The target was UPF0260 protein Rleg2_0895.

Target sequence: MNDLPFWKRKTLAEMTVAEWESLCDGCGLCCLNKIEEWDSGDIYFTSVSCKLLDGESCRCSSYENRWDFVPDCVQLTKENVPDIAWLPPTCGYRLVNEGRDLYWWHPLISGDPETVHAAGISARGRTINENEIDIDDLEDYVVDWPLTVGEEKDEEEEEA

Starting nanobody, numbered sequentially along the chain: EVQLLESGGGLVQPGGSLRLSCAASGFTSNNATMSWVRQAPGKGPEWVSGILWYDGNKYYADSVKGRFTISRDNSKNTLYLQMNSLRAEDTAVYYCARYDYDFDDDYEPEYYRGQGTLVTVSS

Folding the sequences together gives this model.
Amino acid sequence: MNDLPFWKRKTLAEMTVAEWESLCDGCGLCCLNKIEEWDSGDIYFTSVSCKLLDGESCRCSSYENRWDFVPDCVQLTKENVPDIAWLPPTCGYRLVNEGRDLYWWHPLISGDPETVHAAGISARGRTINENEIDIDDLEDYVVDWPLTVGEEKDEEEEEA
Amino acid sequence: EVQLLESGGGLVQPGGSLRLSCAASGFTSNNATMSWVRQAPGKGPEWVSGILWYDGNKYYADSVKGRFTISRDNSKNTLYLQMNSLRAEDTAVYYCARYDYDFDDDYEPEYYRGQGTLVTVSS
């Protein structure tokens, strides 16, 4: 009998909708506004969150209907995740696609949706809502931290 | 028919120890995480420790690391929390919880939580 959890035994394509949705750690990082350079295609994160993101809960206020309010909302799909190089290094979709273990703070591991915040991974308290700024100033808010979350010193943890 | 029943709470002096138990029944899958969550008076829930049922890997909040030990007995479907070096700030209702992730397409992951057992750490 195969008792492995679904994310160790299924490919992304084999997952049910419920399994797919549960891979999201709730960090809120993909709800940050991004700037793409036209000539290079490089992606830069900003600390400016989507208007629908609640900066304290890190939850979308209209998740089911989000495209009605934010037509360019990033939709992570089974088809596009392998091609999205800018996904945060801790993203559950990225980790599973790369065959890596989920972190202890991931809700599937801890059994608790708050552990991603307690571990300092999420966008909670680190954002400004896009309704609070002039969009012409977006370039002033470029930050690096969404791409470096989870990059703590771990040289002392070489026992793995 | 799923049940989680905590026991082992009580009054203990600072520096003392207690062992909490959670008798689990009505589930058959190893595709779950079991955990202890506590709630102090007037505060929100705080995750304490978790164990992946399929492989037994254990995880702890920083506030209890080195003092608390989670464990299981598969033959009895029982989860334990050994609490040593107790402090006044450990006073809380402790809940056993189970998060099932072997779910049908039409259902969200199922959370189960017991009634809780009170731990009071006081001189």

All structures and effects on binding described here were computed predictions, not laboratory measurements.

In round 1, the predicted effect of Thr33Tyr, judged against the starting design as reference, was a reduction in binding. Thr33, in the binder's CDR1, had hydrogen-bonded to the backbone of target Leu108 and Ile109 and rested against Ile109 and Ser110. The variant could not be placed reliably, perhaps because a ring was too bulky so near the target's main chain.

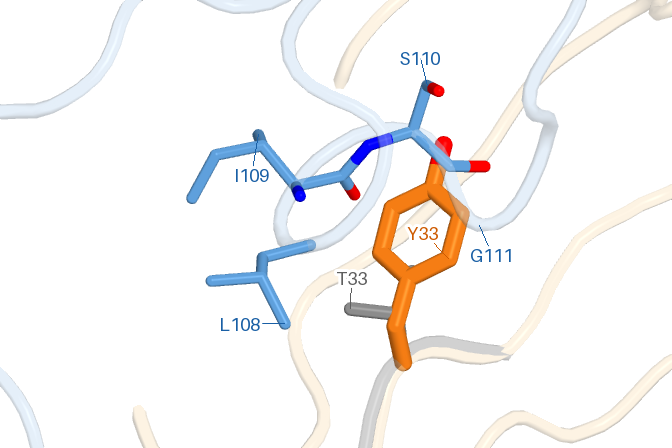
Thr33Tyr beside target Leu108 to Gly111, with the old side chain gray, the new one orange and the target blue. Each close-up shows one of several predicted models, with close polar atoms joined by dashes; the discussion ignores those that don't recur across predictions.

In round 2, Asn30Glu was predicted to be about neutral, and the reference stayed. Asn30 in CDR1 had hydrogen-bonded to target Asp3, whereas glutamate found no lasting partner. That bond apparently contributed little.

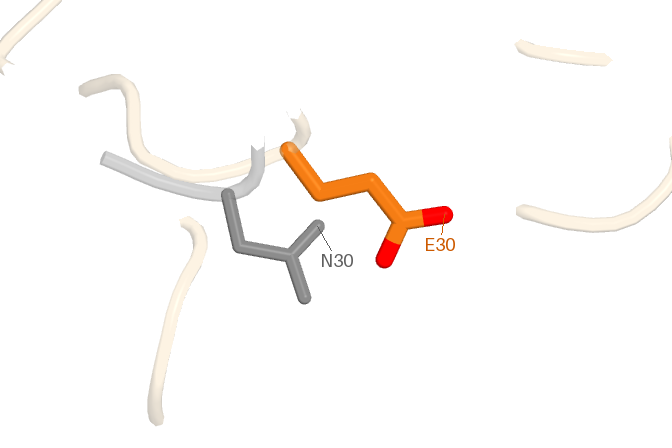
Asn30Glu, with no target residue near enough to be drawn.

In round 3, Tyr101Trp was beneficial for modelled binding and entered the reference. This CDR3 tyrosine had lain against target Phe6, Trp7 and Leu108. Tryptophan kept those contacts and reached Pro5, plausibly covering more of the nonpolar patch. The backbone of binder Phe103 also gained a hydrogen bond to target Thr16.

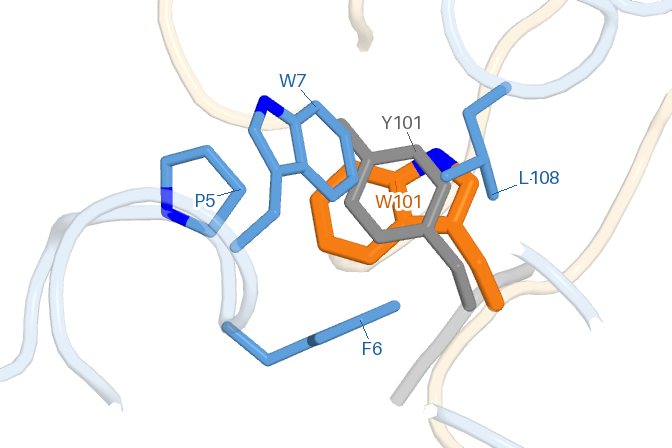
Tyr101Trp with target Pro5, Phe6, Trp7 and Leu108.

Bearing Trp101Leu and Phe103Arg in round 4, the nanobody was expected to bind less strongly. Trp101 had covered the patch around target Trp7, and Phe103 had touched target Phe6, Ala18, Glu19 and Ser22. No dependable pose emerged without these CDR3 rings, though neither mutation could be blamed alone.

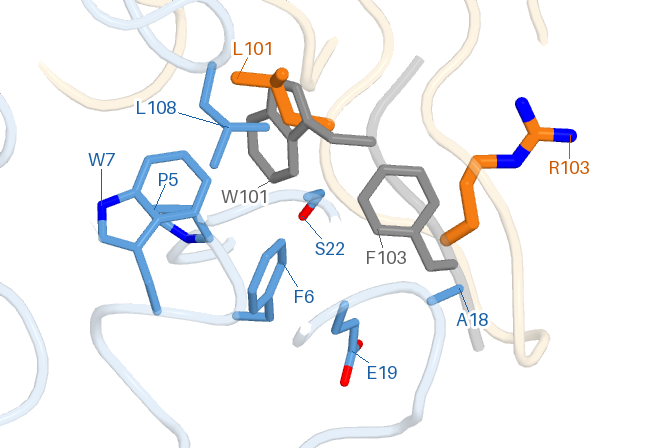
Trp101Leu and Phe103Arg with target Pro5 to Trp7, Ala18, Glu19, Ser22 and Leu108.

In round 5, Tyr54Asn was predicted to enhance affinity and was carried forward. The CDR2 tyrosine had leaned on target Asp3, Leu4 and Pro5; asparagine instead hydrogen-bonded to the Asp3 backbone. Binder Leu52 gained contact with target Trp7, while Phe103 lost its bond to target Thr16. A compact polar group seemed to suit this target loop better than a ring.

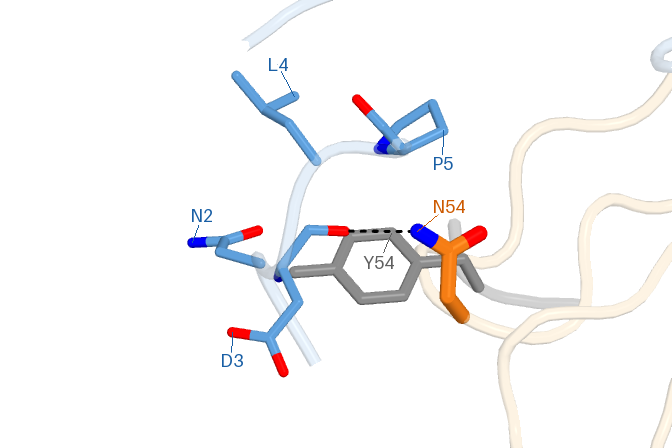
Tyr54Asn with target Asn2 to Pro5.

In round 6, the computed effect of Thr33Ile was a large reduction in binding. Thr33 had bonded to the backbone of target Leu108 and touched Gly111, and the variant had no convincing placement. Isoleucine is branched like threonine but is larger and lacks its hydroxyl, suggesting that this site needed a small hydrogen-bonding residue.

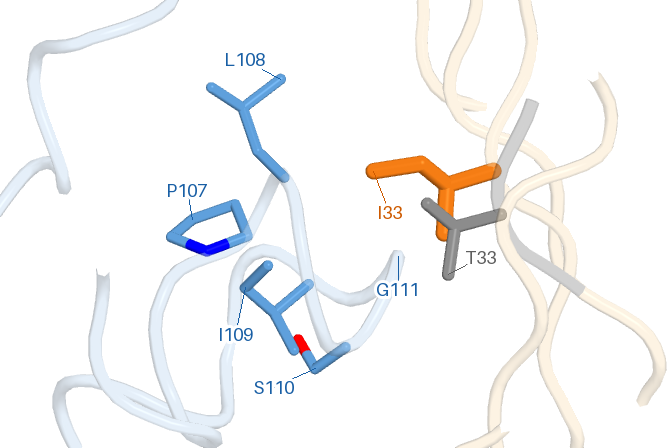
Thr33Ile with target Pro107 to Gly111.

In round 7, Phe103Tyr was detrimental to predicted binding. Phenylalanine had contacted target Phe6, Ala18, Glu19 and Ser22, of which tyrosine retained only Glu19. The added hydroxyl may have kept the ring from settling against this helical surface.

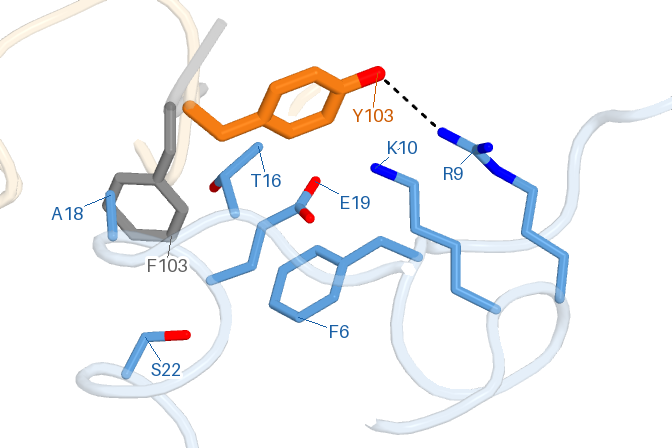
Phe103Tyr with target residues including Phe6, Ala18, Glu19 and Ser22.

With Trp101Ile in round 8, the nanobody was modelled as binding less strongly. Tryptophan had spanned target Pro5, Phe6, Trp7 and Leu108, but isoleucine reached only Trp7. The binder shifted, losing the bond from its Ser35 to the target Ser110 backbone and the contacts of its Phe103 and Tyr111 with target Glu19 and Gly111, respectively. Hydrophobicity without a broad ring appeared insufficient.

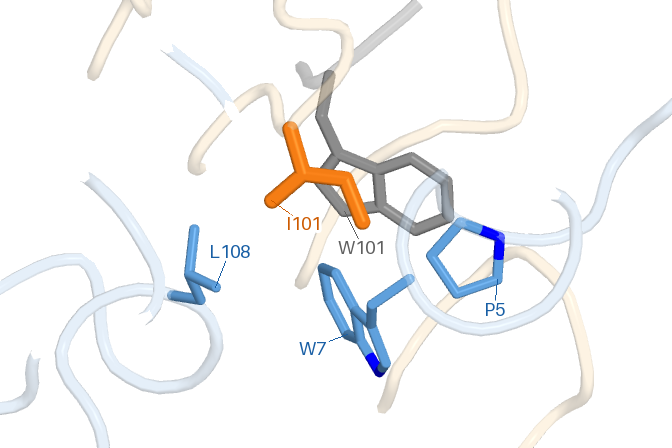
Trp101Ile with target Pro5, Trp7 and Leu108.

In round 9, Asn54Trp was predicted to lower affinity sharply. It traded the bond to the target Asp3 backbone for packing against Pro5, Trp7, Lys8 and Ile109. The pose moved: binder Trp53 took over the Asp3 bond, but Leu52 left target Trp7, and Phe103 left target Phe6 and Glu19. The large ring probably made its contacts at the expense of the fit elsewhere.

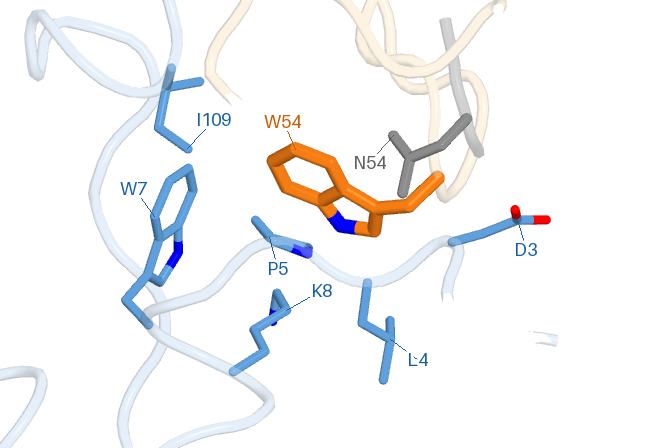
Asn54Trp with target Asp3 to Pro5, Trp7, Lys8 and Ile109.

In round 10, the modelled effect of Asp55Ala was a reduction in binding. Asp55 in CDR2 had only grazed target Asp3, Leu4 and Pro5, and alanine just brushed Asp3. Binder Thr33 exchanged its contact with target Gly111 for one with Ile109. These small differences did not explain the loss.

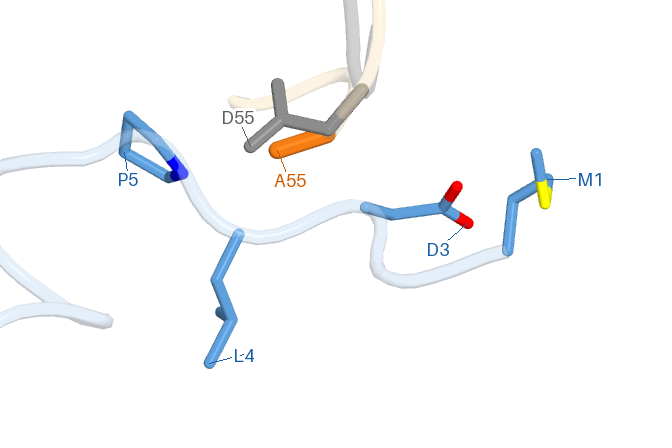
Asp55Ala with target Met1, Asp3, Leu4 and Pro5.

In round 11, Thr33Phe with Asp55Lys gave what was expected to be a far worse binder. The pair removed the threonine bonded to the target Leu108 backbone and reversed a charge near target Asp3, and no reliable complex resulted. This agreed with the earlier losses at position 33, although the lysine's share was unknown.

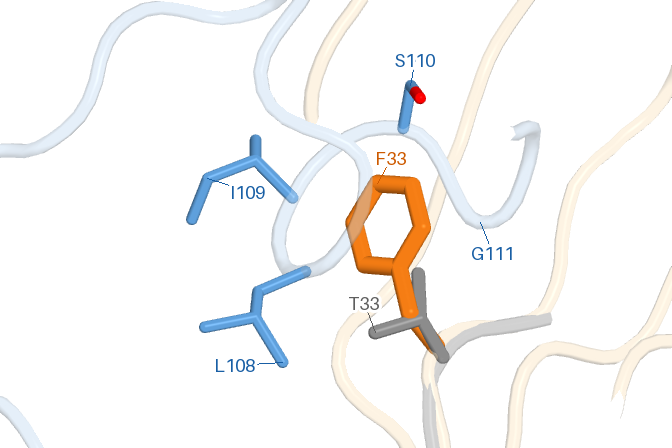
Thr33Phe with target Leu108 to Gly111.

In round 12, Tyr59Leu with Tyr99Thr was highly detrimental to computed binding. Tyr59 in CDR2 had rested on target Ile109, and Tyr99 in CDR3 on target Pro107, Leu108 and Gly111. The variant's placement was uncertain, possibly because both smaller side chains withdrew packing from the same target segment.

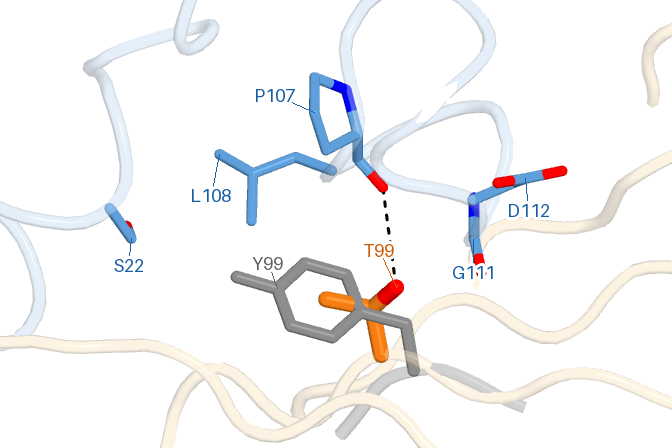
Tyr99Thr with target Ser22, Pro107, Leu108, Gly111 and Asp112.

Carrying Leu52Arg in round 13, the nanobody was predicted to bind much less strongly. Leu52 in CDR2 had nestled against target Trp7 and Ile109, and arginine yielded no trustworthy pose. A long, charged side chain was presumably costly to bury between such nonpolar neighbours.

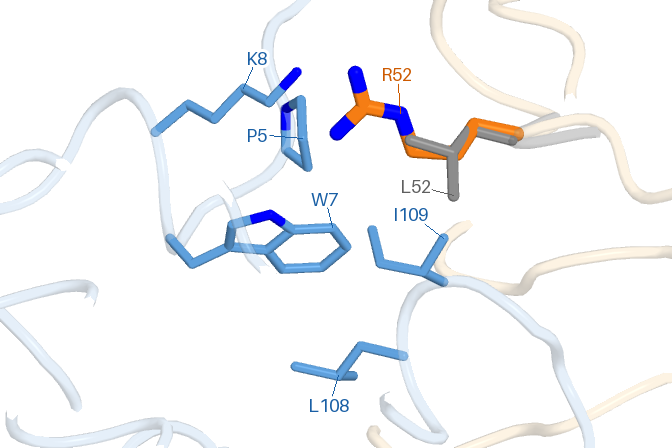
Leu52Arg with target Pro5, Trp7, Lys8, Leu108 and Ile109.

In round 14, Tyr99Ile was modelled as affinity-lowering. Isoleucine kept the tyrosine's contact with target Gly111 but lost Pro107 and Leu108, probably for lack of reach. New contacts elsewhere, including binder Asp55 with target Pro5 and binder Tyr107 with target Glu21, did not compensate.

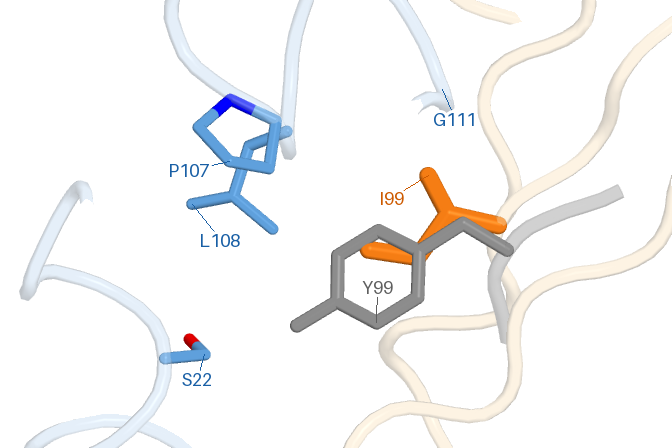
Tyr99Ile with target Ser22, Pro107, Leu108 and Gly111.

In round 15, the predicted effect of Leu52Ile with Trp101Tyr was an improvement in binding, and both entered the reference. Position 52 kept target Ile109 and exchanged Trp7 for Pro5, while the restored Tyr101 gave up target Pro5 but held Phe6, Trp7 and Leu108. Binder Asn54 gained target Pro5 and binder Tyr99 gained target Pro113, although the links from binder Ser35 and Tyr111 to target Ser110 and Gly111 were lost. Since round 3 had favored tryptophan, Ile52 was a plausible source of the gain, but it was never tested alone.

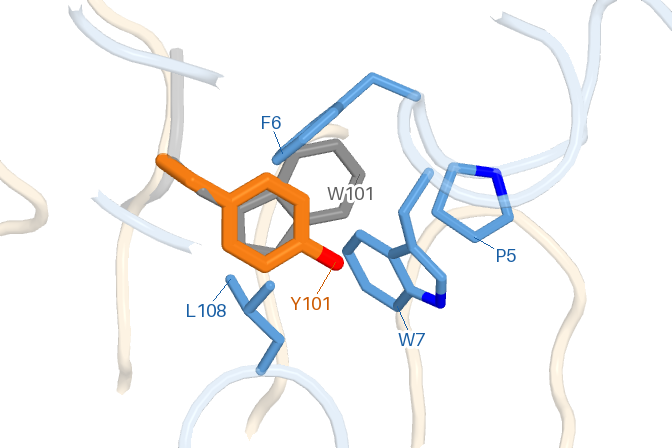
Trp101Tyr with target Pro5, Phe6, Trp7 and Leu108.

In round 16, Tyr99Val was computed to make a much worse binder. Valine retained target Leu108 and Gly111 but lost the tyrosine's contacts with Pro107 and Pro113. New hydrogen bonds from binder Ser35 and Tyr101 to the target backbone did not offset this, again suggesting that the ring's reach mattered.

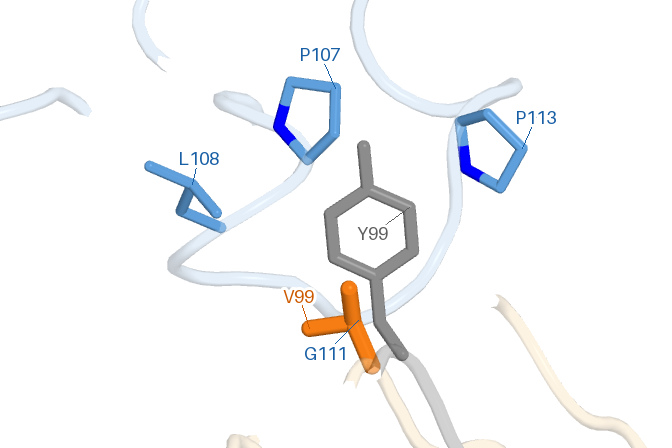
Tyr99Val with target Pro107, Leu108, Gly111 and Pro113.

In round 17, the CDR2 pair Asn57Tyr and Tyr59Lys was strongly detrimental to predicted binding. Asn57 had scarcely reached target Lys8, whereas its replacement met target Pro5. Lys59, like the tyrosine before it, lay on target Ile109, and among other changes binder Phe103 lost target Glu19. A charge beside nonpolar Ile109 may have been unfavorable, but the two mutations were not separated.

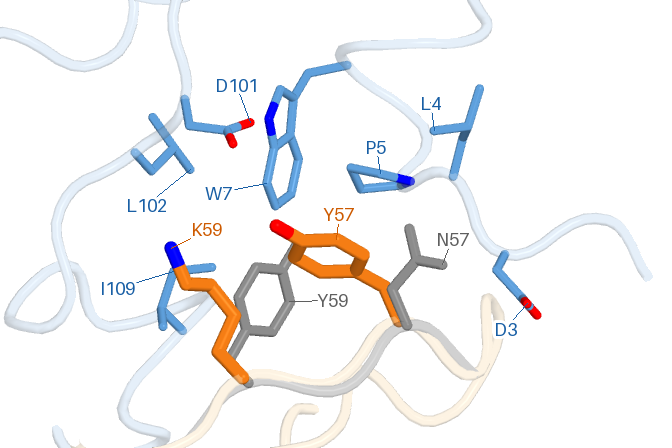
Asn57Tyr and Tyr59Lys with target residues including Pro5, Trp7 and Ile109.

Bearing Ser35Arg in round 18, the nanobody was expected to bind far less strongly. Ser35 in CDR1 had hydrogen-bonded to the backbone of target Gly111. Arginine bonded to the backbone of both Ser110 and Gly111 and pressed against them, but the binder shifted, its Asn54 losing target Pro5 and its Tyr99 losing target Pro107. Despite some new contacts elsewhere, the long side chain seemed to displace a better arrangement.

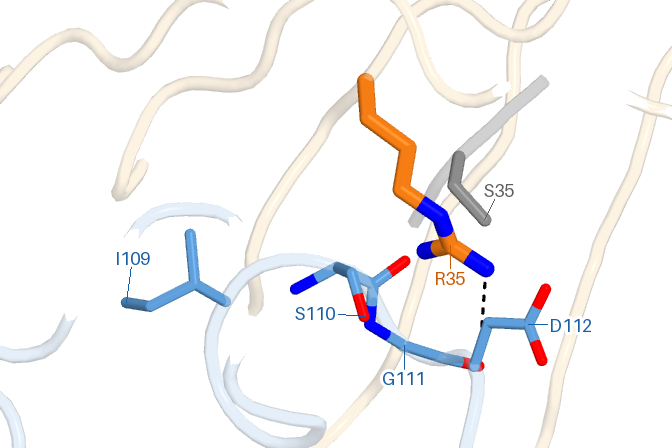
Ser35Arg with target Ile109 to Asp112.

The best design overall was the reference from round 15, which differed from the start only by Leu52Ile and Tyr54Asn. Its predicted binding was far better than that of the start, and its interface was modelled with moderate confidence.

Final sequence: EVQLLESGGGLVQPGGSLRLSCAASGFTSNNATMSWVRQAPGKGPEWVSGIIWNDGNKYYADSVKGRFTISRDNSKNTLYLQMNSLRAEDTAVYYCARYDYDFDDDYEPEYYRGQGTLVTVSS

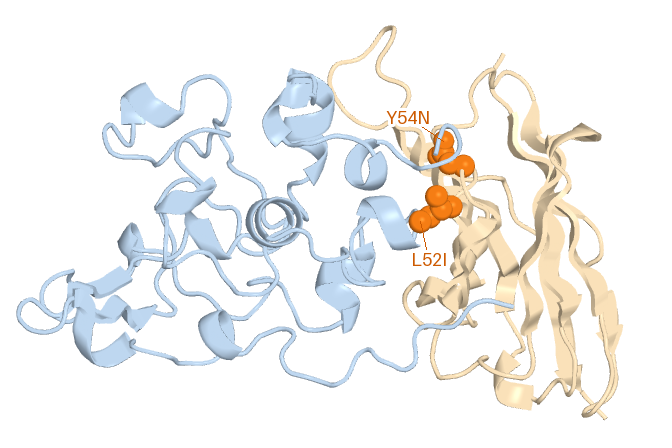
The whole final complex, with the target pale blue, the binder pale orange and the Leu52Ile and Tyr54Asn side chains as orange spheres.

Taken together, the predictions favored a binder that gripped the target from Pro107 to Pro113 while covering Pro5 to Trp7 and the helix at Ala18 to Ser22. Small hydroxyl residues, binder Thr33 and Ser35, suited the target backbone, and framework Trp47, never varied, lay against target Trp104, Ser110, Asp112 and Thr115. CDR3 did best with rings: tyrosine at 99, tyrosine or tryptophan at 101, and phenylalanine at 103. CDR2 did best with a branched hydrophobic residue at 52, asparagine at 54, Tyr59 retained, and Asp55, which formed a salt bridge with target Lys8 in the final model. The predictions argued against bulk at 33, 35 or 54, arginine at 52, and aliphatic replacements for the rings at 99 and 101, even when such mutations brought new contacts.